Mutating a minibinder against a bacterial glutaredoxin

The target was a bacterial glutaredoxin: MAKVLTYTVDYCPYCKKAKALLRDKGVDFEDIDITANEDEMREKLSGITGGRTTVPQIFINGVHVGGYTDLKALNDSGKLDEMLAQ

The starting minibinder was: QPPVTLRDLRSMIELFEDTLELIRRALRNPKFLANERARRFFERVFEEIEELRDIARSLRARDPEKIREIVDLKDEVYNLFKRLVEIYRRVVQ

Predicted starting complex, target first:
Amino acid sequence: MAKVLTYTVDYCPYCKKAKALLRDKGVDFEDIDITANEDEMREKLSGITGGRTTVPQIFINGVHVGGYTDLKALNDSGKLDEMLAQ
Amino acid sequence: QPPVTLRDLRSMIELFEDTLELIRRALRNPKFLANERARRFFERVFEEIEELRDIARSLRARDPEKIREIVDLKDEVYNLFKRLVEIYRRVVQ
Repeated sequence: MAKVLTYTVDYCPYCKKAKALLRDKGVDFEDIDITANEDEMREKLSGITGGRTTVPQIFINGVHVGGYTDLKALNDSGKLDEMLAQ
Repeated sequence: QPPVTLRDLRSMIELFEDTLELIRRALRNPKFLANERARRFFERVFEEIEELRDIARSLRARDPEKIREIVDLKDEVYNLFKRLVEIYRRVVQ
């Protein structure tokens, strides 16, 4: 079963879209809501993503997938299903 | 579902502008400003919506996939707008 991790804020429309996509696929994911500690956590995101401070950021089995548009592209291509099956 | 149009994009820009105006009005109200948590939340939402509005305004007919991505945010942005209204009412009442 794949380990899926999201970094989000609770007011971000693309964050809501990303989580909805994962729910629709039946994926159990851990959401790290950074809203309460946003400035510090966006700095941490830069470190673990190689420079991105934006949300959402998605990791699957420790691999950085990117944001919502990256996740959607993987889903549309069928690659996401392959990654989740690991 | 029907293809997205430039009219749909224009409607989204209007929703973004309405959201930004709501926030500006709240941030000018001294009773609202006294609530630090609500104020910071509105300021962060302003930055997010302002960026989306600027992206939407830069789009042209030759960007149909990007227009669709913006228009597909309609329900989430509308729900966010409603949330801001509710917070404003709770804080200033």

All structures and binding effects described here came from computation, not from measurement.

The first variant, combining the binder mutations R44K, I70G and R83K, was predicted to be unfavorable for binding. R44 in helix 3 had formed salt bridges with the target's E38 and D39, and R83 in helix 4 with its D10, while I70 had only grazed its Y14. No reliable pose emerged. Lysine's shorter reach or glycine's weakening of the helix could have been responsible.

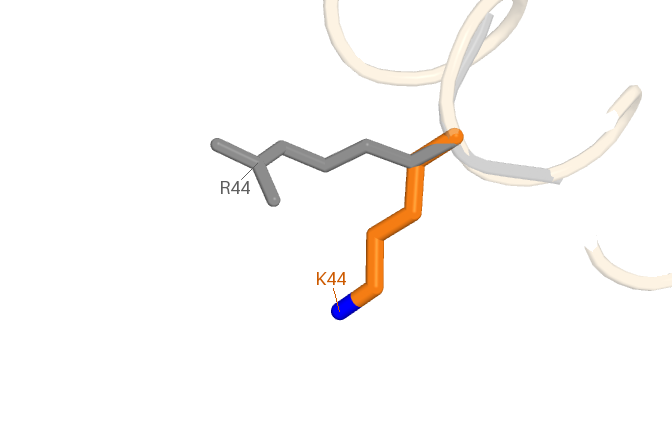
R44K, with the old binder overlaid on the new pose, the old side chain gray and the new orange; no target residue, otherwise blue, lies close enough to appear. Throughout, dashed lines are the polar contacts of just the one model drawn; the text counts only contacts that most of the models share.

Edited by E69D, V77L, L80I and R83Q, the starting binder was expected to bind less strongly. V77 and L80 had rested on the target's P13 and Y11, respectively, and glutamine could not preserve the salt bridge to target D10. The new placement was uncertain, and the starting design remained the incumbent.

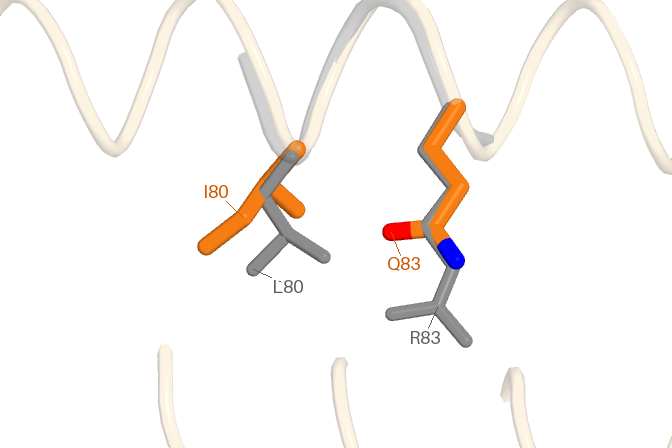
R83Q and L80I, overlaid, with no target residue near enough to draw.

When D72E and L73I were applied, predicted binding went up. The longer E72 packed against the target's K17 and hydrogen-bonded to its Y68. I73 kept leucine's contacts with target P13 and Y14 and added K17, while binder E69 gained a backbone hydrogen bond to Y14. Either mutation could have improved the fit of helix 4, and both were carried forward.

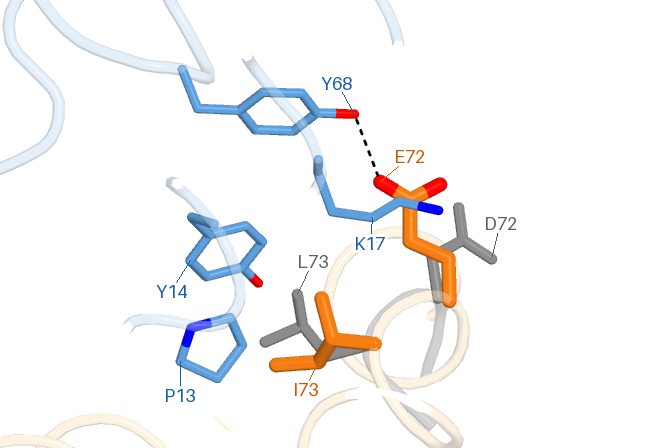
L73I and D72E beside target P13, Y14, K17 and Y68.

With R40L and I73L in place, predicted binding fell, and the pose was unresolved. R40 had made no steady contact, whereas I73 had touched the target's P13, Y14 and K17. This suggested that isoleucine fitted better than leucine, although losing the charge of R40 might also have mattered.

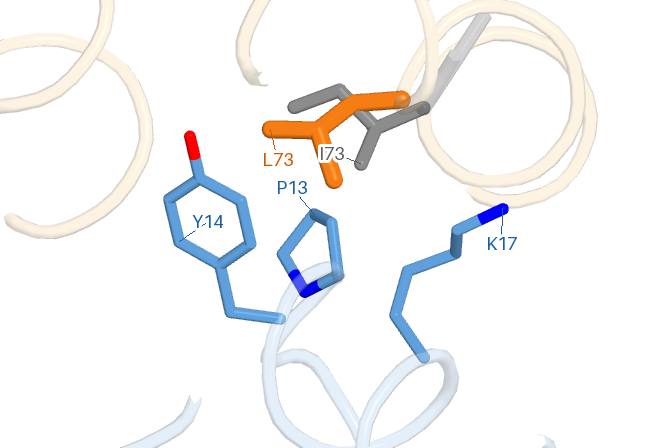
I73L beside target P13, Y14 and K17.

Where F41I, E48L and L52F were made, computed affinity dropped sharply. F41 had packed against the target's Y11, and E48 against its Y11 and P13, while L52 had brushed its P13 and Y14. Removing an aromatic partner for Y11 was one possible cause, but there was no dependable structure to check.

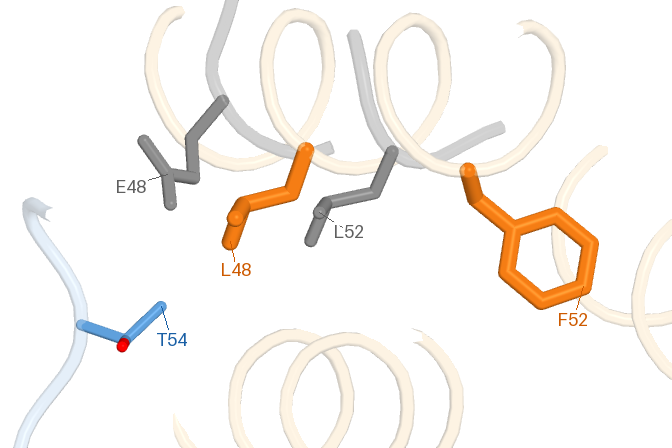
E48L and L52F, overlaid, near target T54.

The combination I73Q, V77I and L80I was predicted to be highly unfavorable. The original side chains had formed a nonpolar strip against target Y11, P13 and Y14. Polar glutamine and two reshaped neighbors plausibly disrupted it, though their contacts could not be established.

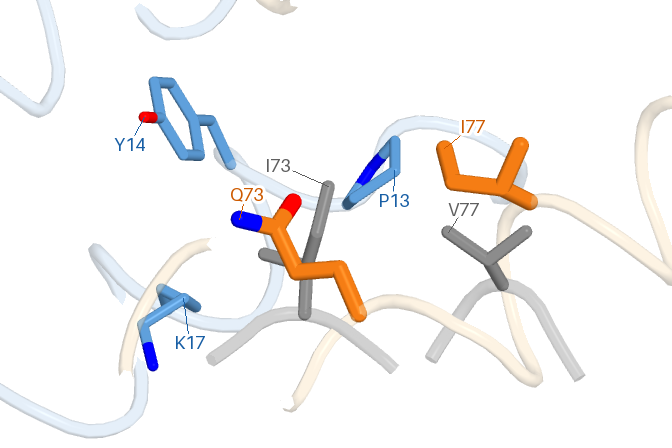
I73Q and V77I beside target P13, Y14 and K17.

Edited by S58G and E69D, the binder was expected to bind about as strongly as the incumbent. Position 58 made no lasting contact either way. D69 exchanged the backbone hydrogen bond to target Y14 for salt bridges with the target's K17 and K72 and a hydrogen bond to its Y68. Losses elsewhere, including the hydrogen bond from binder R83 to target D10, may have offset these gains. Neither mutation was kept.

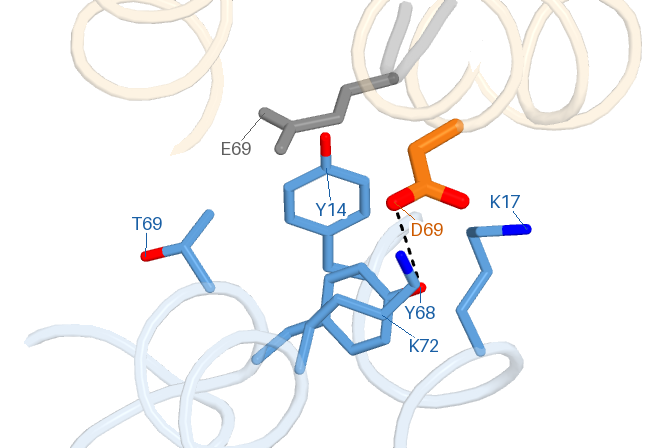
E69D among target Y14, K17, Y68, T69 and K72.

When L52Y, E69D, I70L and V92T were applied, modelled binding went up. Y52 packed against target P13 and Y14, which leucine had scarcely reached, and hydrogen-bonded to the Y14 backbone. D69 again engaged target K17 and Y68, L70 only skimmed Y14, and T92 had no steady contact. Since E69D had appeared in a neutral variant, the tyrosine seemed the likeliest contributor, although it was not tested alone. All four mutations entered the incumbent.

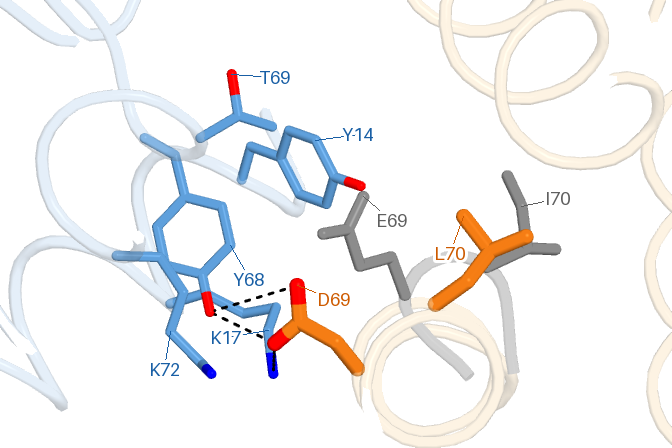
E69D and I70L near target Y14, K17, Y68 and K72.

With I73F and E76V in place, predicted binding fell steeply, leaving no trustworthy pose. Valine removed the charge that had paired with target K16, and phenylalanine may have been too bulky for the space I73 had filled beside target P13, Y14 and K17.

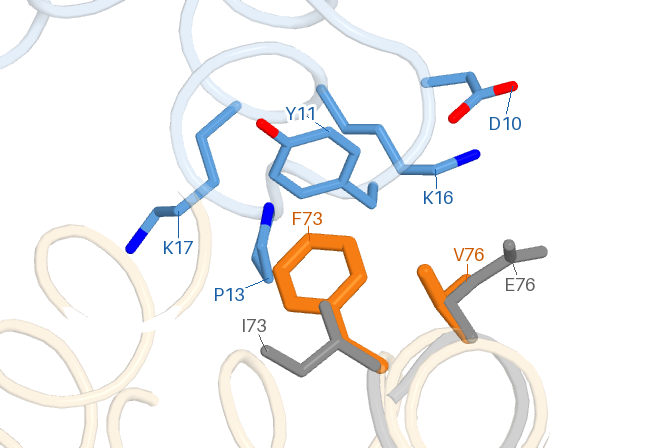
I73F and E76V, overlaid, near target Y11, P13, K16 and K17.

Where R44I, E48Q, A56G and I67L were made, computed affinity slipped a long way. R44 had paired with target D39, and E48 with target R42, while A56 and I67 had lacked steady contacts. The new arrangement was unclear, so lost charge pairing could not be separated from a helix loosened by glycine.

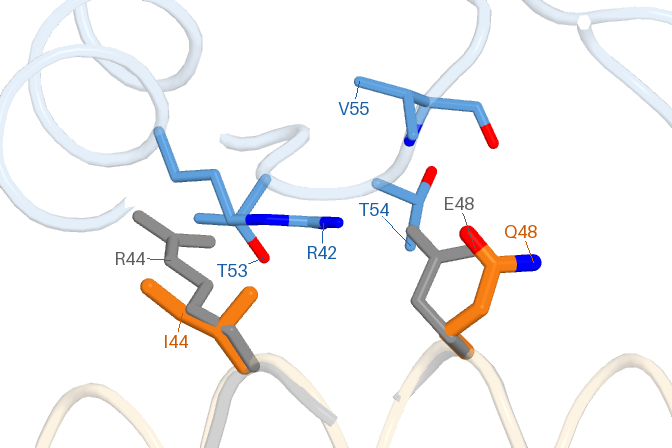
R44I and E48Q, overlaid, near target R42, T53, T54 and V55.

Together, I55E, D69L and E76D were predicted to be unfavorable. E55 replaced packing against target Y14 with a hydrogen bond. L69 lay against the target's Y68 and K72 but gave up the salt bridge to its K17 and the hydrogen bond to Y68. D76 kept target P13 but lost K16, and binder E72 also lost its bridge to K17. Weaker pairing with these lysines was a reasonable explanation.

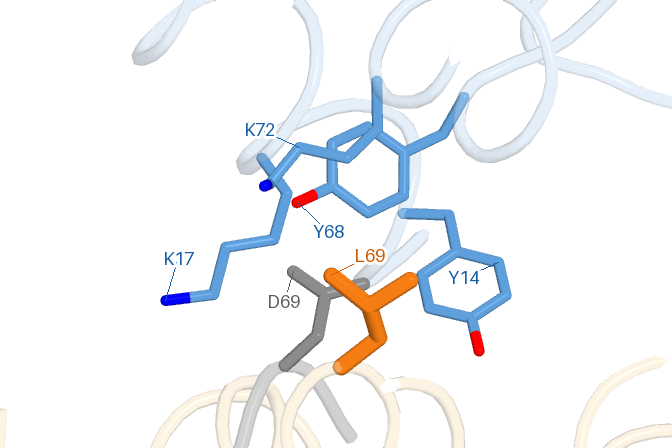
D69L among target Y14, K17, Y68 and K72.

Edited by R40A and L80F, the binder was expected to bind much less strongly. In this incumbent, R40 formed a salt bridge with target D39, which alanine could not supply. L80 had only lightly touched target Y11, and whether phenylalanine crowded that spot remained unknown without a credible pose.

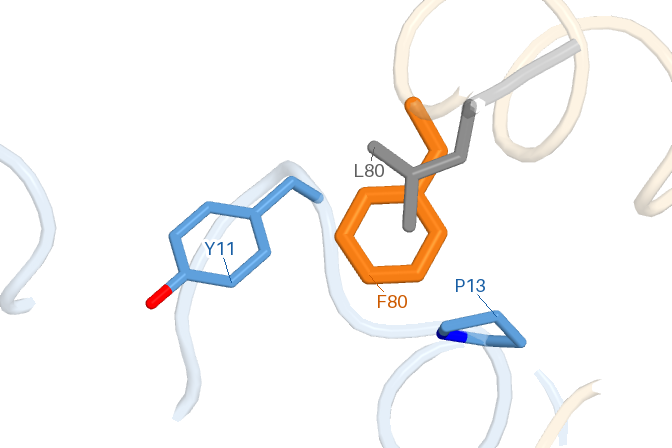
L80F beside target Y11 and P13.

When V45F and Y52M were applied, predicted binding went down markedly, and the binder could not be placed with confidence. V45 had fitted against target Y11, where a large ring might have clashed. Methionine lacked both the ring and the hydroxyl with which Y52 had met target P13 and Y14.

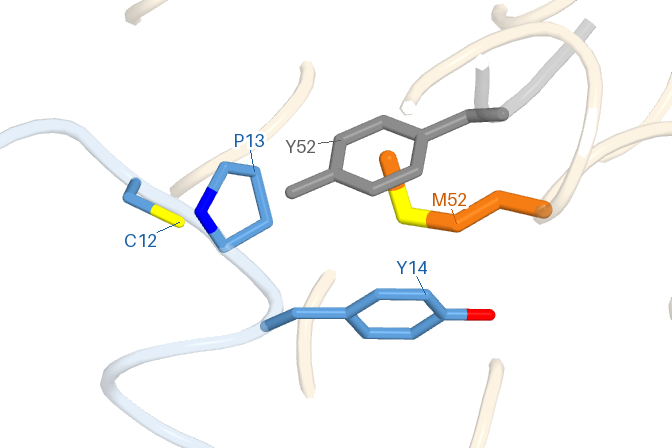
Y52M beside target C12, P13 and Y14.

With F41P, L70V and E72Q in place, modelled binding fell far below the incumbent's. L70 had hardly touched the target, but F41 had packed against target Y11 and E72 had paired with target K17. Besides removing a ring and a charge, the mutations may have distorted helix 3 through proline, though the structure was too uncertain to tell.

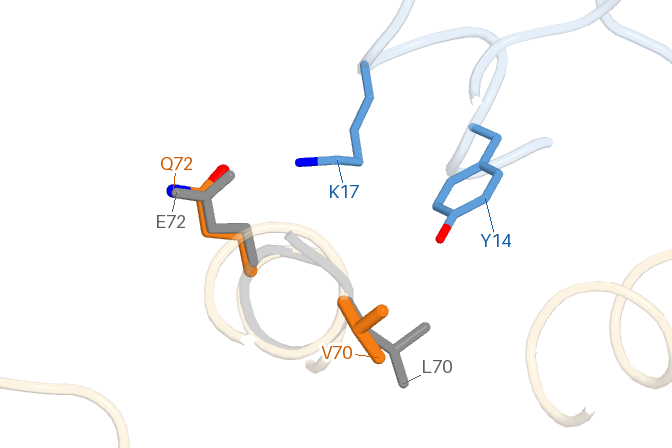
E72Q and L70V near target Y14 and K17.

Where R40K, R44H, V45L and Y52F were made, predicted affinity declined greatly, with no settled pose. Both arginines had paired with target D39, and V45 had touched target Y11. Though outwardly mild, the mutations put a mostly uncharged histidine at position 44 and removed the hydroxyl available to the target's Y14 backbone, either of which could have been costly.

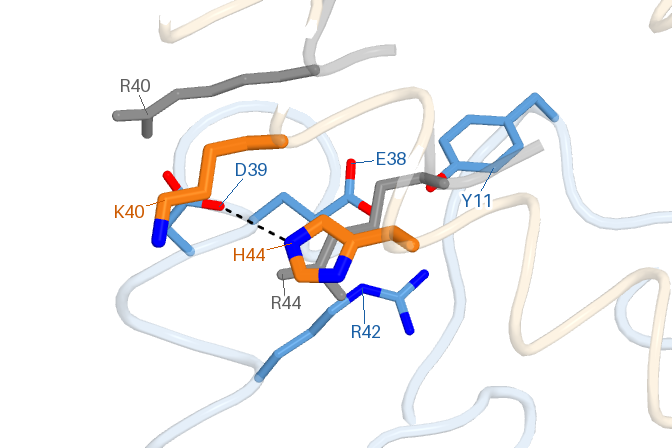
R44H and R40K near target Y11, E38, D39 and R42.

The pair F41S and D69L was computed to be strongly unfavorable. Its contacts were indeterminate, but serine was presumably too small to cover target Y11, and leucine could not reproduce aspartate's polar bonds to target K17 and Y68.

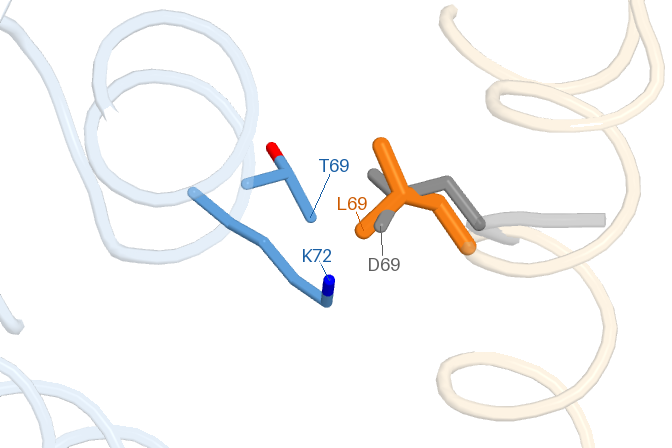
D69L, overlaid, near target T69 and K72.

Edited by E48M, E51D and E76D, the binder was expected to bind far more strongly. M48 traded a salt bridge with target R42 for packing against the target's Y11, C12 and P13. D51 just reached target T54, and D76 this time preserved the contacts with target P13 and K16. A flexible, nonpolar methionine settling onto that patch seemed the best explanation, although no variant isolated it. All three mutations were kept.

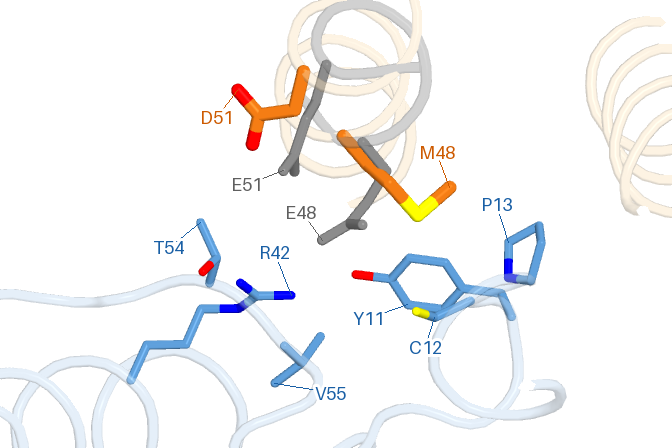
E48M and E51D near target Y11, C12, P13, R42 and T54.

This variant was the best overall, with predicted binding far above that of the start. It carried E48M, E51D, L52Y, E69D, I70L, D72E, L73I, E76D and V92T: QPPVTLRDLRSMIELFEDTLELIRRALRNPKFLANERARRFFERVFEMIEDYRDIARSLRARDPEKIRDLVEIKDDVYNLFKRLVEIYRRVTQ

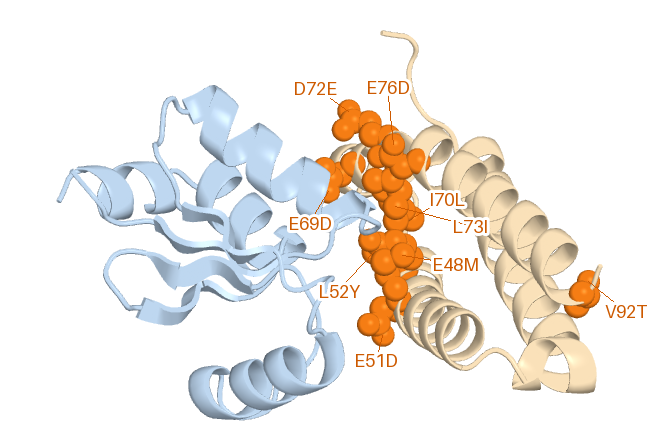
The final complex, with the target pale blue, the binder pale orange and side chains differing from the start as orange spheres.

The predictions favored close packing over the target's Y11, C12, P13 and Y14, supplied by an aromatic F41, a small V45, a flexible M48, a hydrogen-bonding Y52 and a branched I73. On either side they favored complementary charges: binder R40 and R44 facing the target's acidic E38 and D39, and acids at binder positions 69, 72 and 76 facing its K16 and K17, with D69 also bonding to its Y68. They argued against removing those charges, replacing F41 or Y52, or introducing phenylalanine at positions 45, 73 or 80, though each caution rested on mutations made in combination.